Researcher: A tyrosine on one of the target's strands lies amid several binder side chains. The target is a CpXC domain-containing protein from the Terrabacteria group: MGKLRLWVMCKSCGREFDTRMRLDRKSFERGTLAANYHLCPHCGQRLTYRKADYLIQEEQPKSTITPPE

The starting minibinder is: GPPNELDFDDILPPDGPWTAFLFQPPGGPYELLLAVNGRFYLYVFDENYRKLRRKRLSKKEARRVFRKMRRELKRERPEAVEATKPLEKLLQ

Here is the predicted structure of the unmutated complex.
Amino acid sequence: MGKLRLWVMCKSCGREFDTRMRLDRKSFERGTLAANYHLCPHCGQRLTYRKADYLIQEEQPKSTITPPE
Amino acid sequence: GPPNELDFDDILPPDGPWTAFLFQPPGGPYELLLAVNGRFYLYVFDENYRKLRRKRLSKKEARRVFRKMRRELKRERPEAVEATKPLEKLLQ
């Protein structure tokens, strides 16, 4: 139902980082993420990640009264 | 959408399966080859996920883009090439 934000644990340094990718849960469940490259901001290593590697952060649907863009 | 984020809800249909191949060559922009509902798209984003280009591709064009991206992936991370097979099957 809600929006997801995708994180990964860097396969080189072990630190978590935000990939800055967001999508609805239903979309994530239906998708295939083939070979996704992400640059770790902590150690500088660029490695590939699969769908199972992503750590899911659930975001609140709406947290303010600010009008939508 | 907001800067610095890639919101797939801006580029995906509400329902239906999709396949994505996201690659960032060293020093280059992000390249996203997307297959959804029998259609193929190339998106190009800068380092902040700002959309630089969107192009709907013919299947022939998508095959050329896929082969280029897979060749670059194979050069840098050959062990990851197997993960591209679901998209390869869609392109025959």

Modeller: All structures and binding effects here are computed, not measured, and may be mistaken. That tyrosine, Y37, lies along a stretch that pairs with the binder's first strand, while the binder's N-terminal loop follows target R20 to D24.

Researcher: The first round is L6W. That loop leucine touches target M21, and its backbone bonds to R20 and R22. Is it an upgrade?

Modeller: No, a predicted downgrade. Tryptophan keeps those contacts, and binder L22 gains a backbone bond to target A35, so the contacts don't explain the loss.

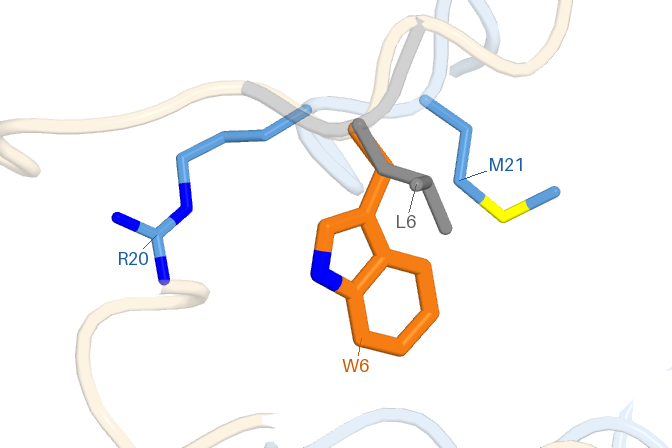
L6W beside target R20 and M21, with the old side chain gray, the new one orange and target residues blue. Throughout, dashed lines are the polar contacts of just the one model drawn; the text counts only contacts that most of the models share.

Researcher: Strand residue A20 pairs with the backbone of target T32 and A34. Does A20F damage binding?

Modeller: It doesn't; predicted binding is stable. The ring meets target L33, but the A34 bond goes and binder D9 loses contacts, perhaps cancelling the gain.

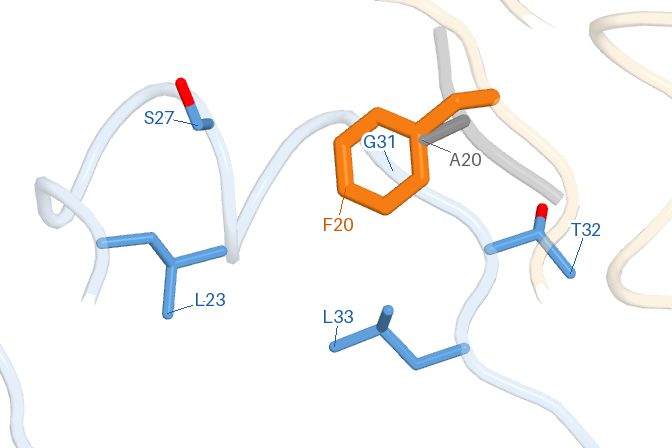
A20F near target T32 and L33, with the old binder laid onto the new pose.

Researcher: F8 rests against target M21 and L23, and helical A80 against T48. Does F8S with A80L at least match the parent?

Modeller: No, it falls short in the prediction. The pose shifts: serine bonds to target D24's backbone but leaves M21, and leucine meets R50. Lost hydrophobic cover may matter, though either substitution could be responsible.

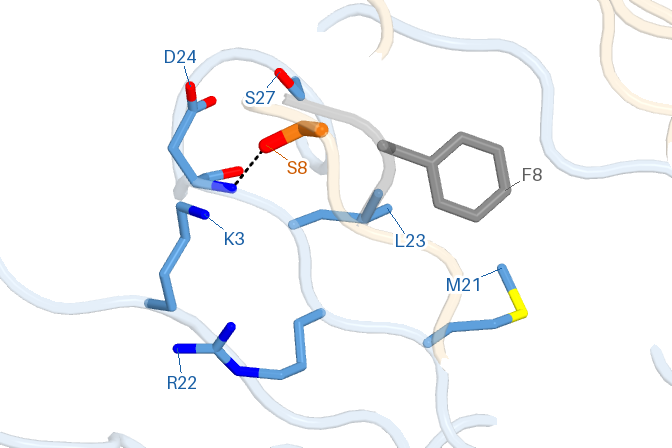
F8S near target M21, L23 and D24.

Researcher: Loop residue Y49 bonds to target T19's backbone and leans on R20. Is binding lower or higher after Y49D?

Modeller: Far lower, as modelled, and no reliable pose emerges. Aspartate could attract arginine, but probably lacks tyrosine's reach and broad surface.

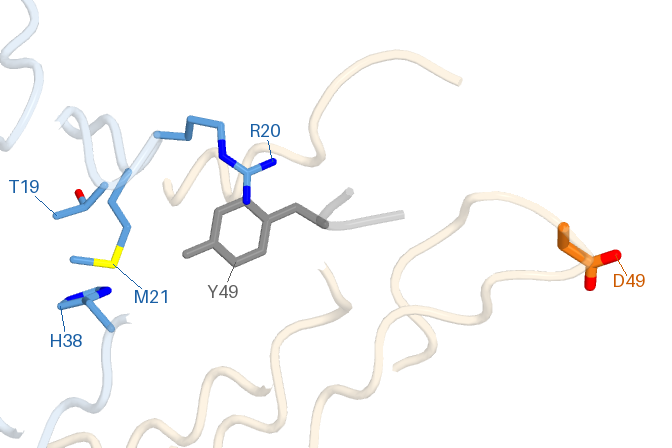
Y49D near target T19 and R20, with the variant laid onto the earlier design's pose.

Researcher: Q24, in a loop, only grazes target Y37 and R46. Is Q24R worth pursuing?

Modeller: Yes, it's predicted to bind better and becomes the parent. Arginine lies against target Y37, plausibly because its long chain and flat, charged tip suit an aromatic ring. Binder L73 gains target T48, while binder R77 loses contacts.

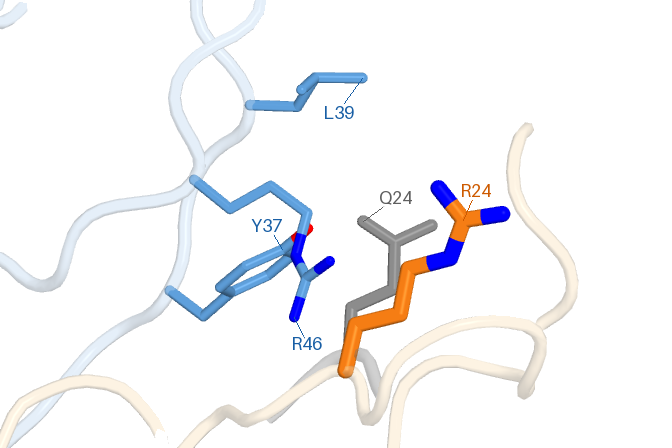
Q24R beside target Y37, L39 and R46.

Researcher: Loop residue E5 forms salt bridges with target R5 and R22, and strand residue F23 contacts Y37. Is E5A with F23N an upgrade?

Modeller: No, a computed downgrade. Alanine touches target R20 and R22 without those bridges, and asparagine hardly reaches Y37. Either loss could contribute.

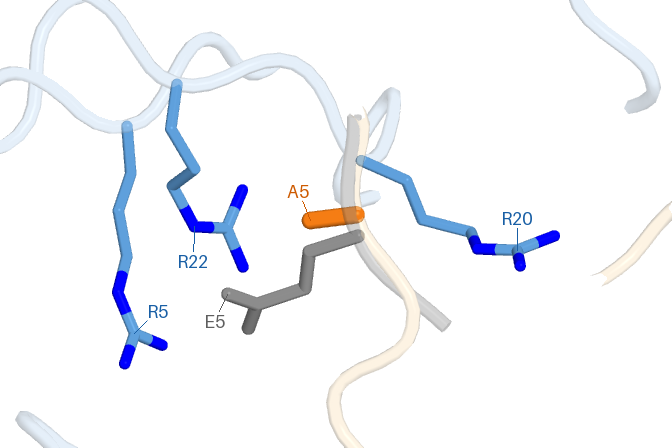
E5A among target R5, R20 and R22.

Researcher: Loop residue P29 has no lasting target contact. Does P29R damage binding?

Modeller: It doesn't; predicted binding improves, and this is the new parent. Arginine makes no lasting contact either, but binder R24 gains target L39 and a backbone bond to R46. Removing proline may let the loop settle differently.

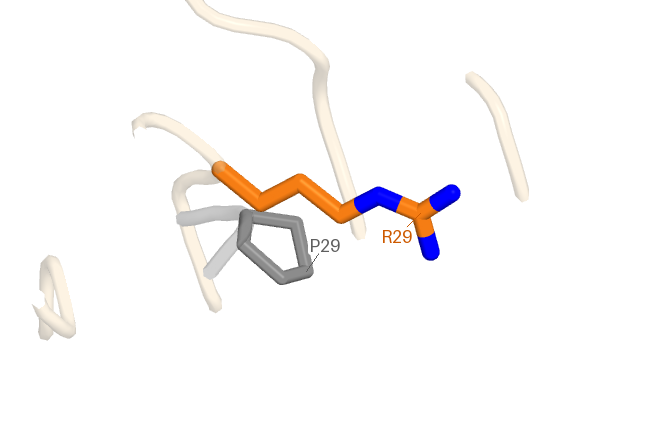
P29R, with no target residue close enough to draw.

Researcher: Helical E76 hydrogen-bonds to target Y37 and forms a salt bridge with R46. Is E76I at least as good as the parent?

Modeller: No, it's expected to fall short. Isoleucine can make neither interaction, which likely explains the drop, and binder R24 loses its recent gains.

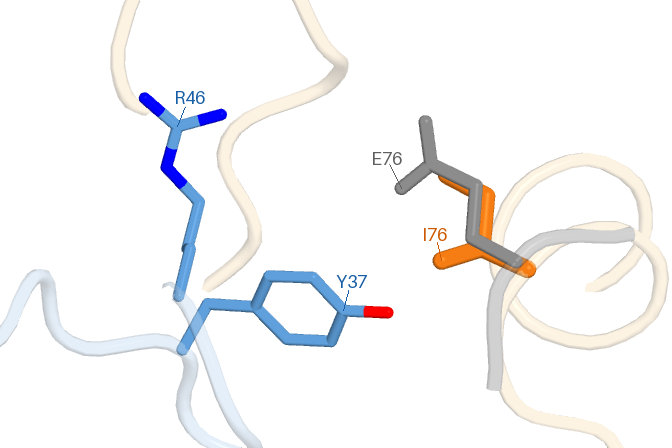
E76I near target Y37 and R46.

Researcher: R24 touches target Y37, L39 and R46, close to R20's like charge; helical A83 skims A34 and A35. Is binding lower or higher after R24H with A83F?

Modeller: Neither; the prediction is essentially the same. Histidine keeps target Y37 and R46 but loses L39, while phenylalanine reaches R50. Their effects might offset each other. The parent stays.

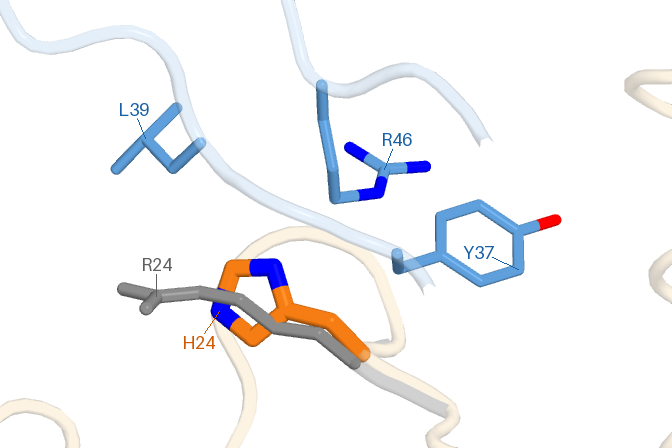
R24H beside target Y37, L39 and R46.

Researcher: Besides covering target M21 and L23, F8 pairs with R22's backbone. Is F8P worth pursuing?

Modeller: No, it's predicted to bind far worse, with no dependable pose. Proline lacks both the aromatic ring and a backbone NH, so it probably disrupts packing and pairing together.

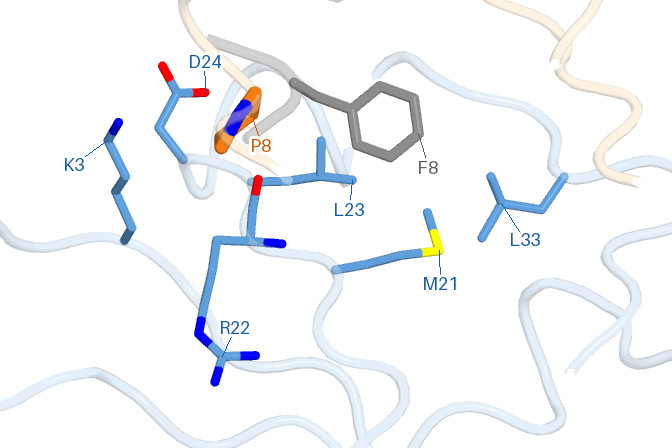
F8P near target M21, R22 and L23.

Researcher: Loop residue R77 touches target Y37 and L47 and bonds to R46's backbone; A83 still skims A34 and A35. Is R77H with A83E an upgrade?

Modeller: Yes, a predicted upgrade, and both carry forward. Histidine keeps those contacts and adds target T48, while glutamate forms a salt bridge with R50. Both may suit this positively charged patch, but neither can be credited alone.

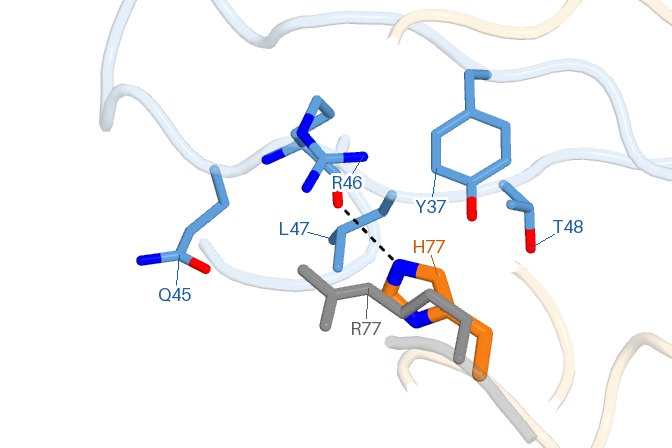
R77H among target Y37, R46, L47 and T48.

Researcher: A80 now just brushes target A35 and T48. Does A80V damage binding?

Modeller: It does; modelled binding suffers. Valine presses against target A35, but binder F21 loses A34 and binder R24 loses its bond to R46. Extra bulk may nudge the surfaces apart.

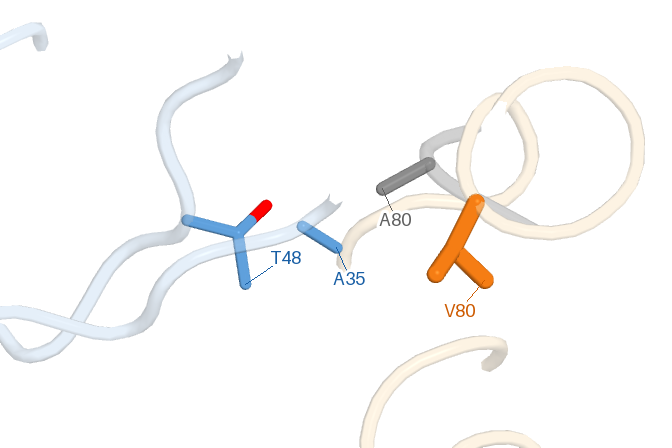
A80V near target A35 and T48.

Researcher: E5 still bridges to target R5 and R22. Does E5L at least equal the parent?

Modeller: Yes, it's predicted to match it, and the parent stays. Leucine lies along target R20 and R22, perhaps trading charge pairing for packing. That casts suspicion on F23N earlier, though alanine isn't leucine.

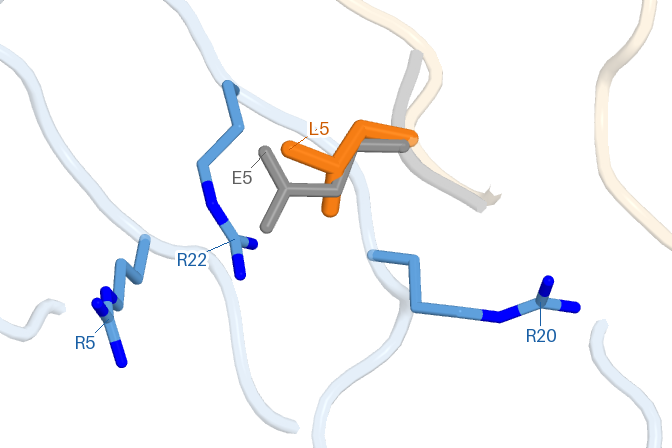
E5L among target R5, R20 and R22.

Researcher: Back to Y49, against target T19 and R20. Is binding lower or higher after Y49S?

Modeller: Far lower, by prediction. Serine holds no lasting contact, and binder N4, L6 and W18 each lose one. With aspartate also faring badly, the missing tyrosine seems the common cause.

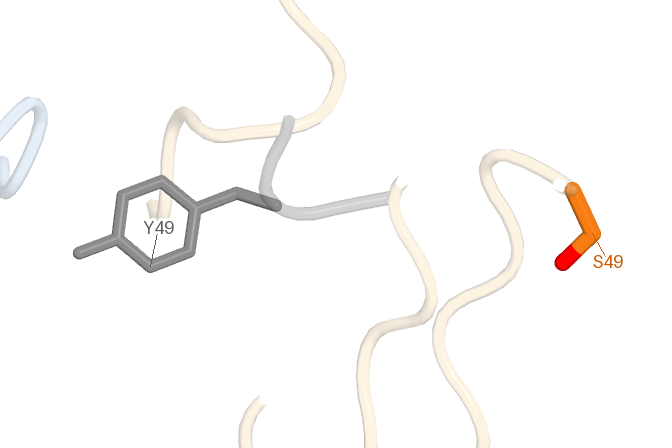
Y49S with the old binder laid onto the new pose and no target residue close enough to draw.

Researcher: Helical L73 nestles against target A35 and Y37. Is L73A worth pursuing?

Modeller: No, it's expected to bind worse. Alanine keeps only Y37, and binder F21 and R24 lose contacts too. Leucine's bulk probably supports this cluster.

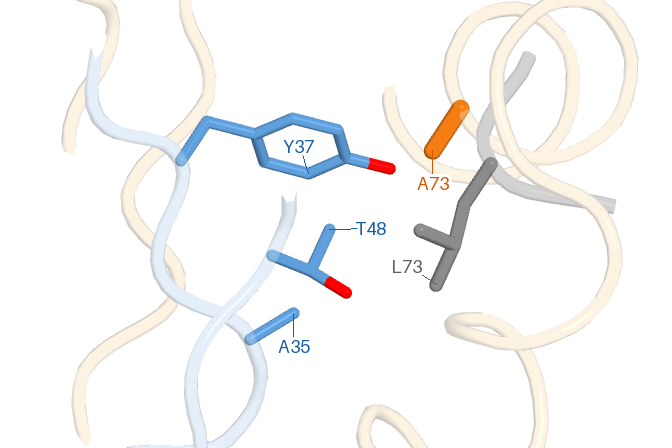
L73A near target A35, Y37 and T48.

Researcher: Loop residue D7 forms salt bridges with target K3 and R22. Is D7L an upgrade?

Modeller: No, more of a predicted sidegrade, so the parent stays. Leucine gives up both bridges but lies against target R22, which may compensate.

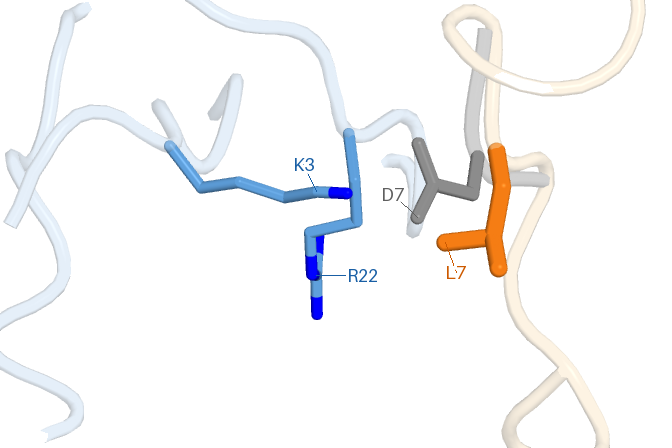
D7L beside target K3 and R22.

Researcher: Which design is best overall, and what does this target want?

Modeller: The best carries Q24R, P29R, R77H and A83E, and is predicted to bind far better than the start: GPPNELDFDDILPPDGPWTAFLFRPPGGRYELLLAVNGRFYLYVFDENYRKLRRKRLSKKEARRVFRKMRRELKREHPEAVEETKPLEKLLQ

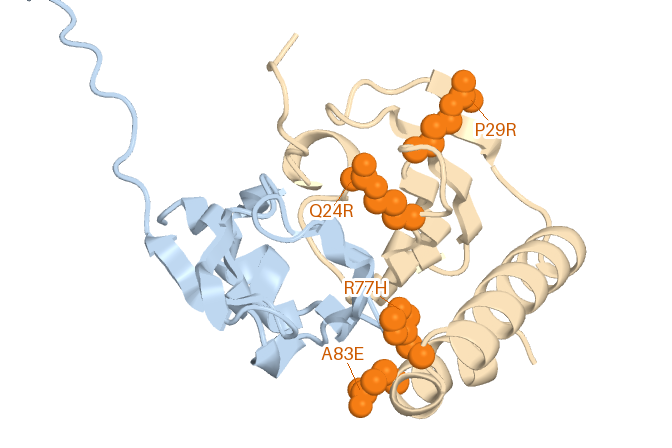
The final complex, target pale blue and binder pale orange, with side chains that differ from the start as orange spheres.

Modeller: The predictions favor keeping the backbone pairing through binder L6, F8, A20 and L22, with tyrosine at 49 against target R20 and phenylalanine at 8 over M21 and L23. Binder W18 also makes broad contact, though it is never varied.

Around target Y37, they favor binder F23, arginine at 24, leucine at 73 and glutamate at 76, which also pairs with target R46. Binder H77 and E83 help as a pair, and R29 seems to act indirectly. The acids at binder positions 5 and 7 can each give way to leucine. The predictions argue against short side chains at 49 or 73, proline at 8, isoleucine at 76, and extra bulk at 6 or 80.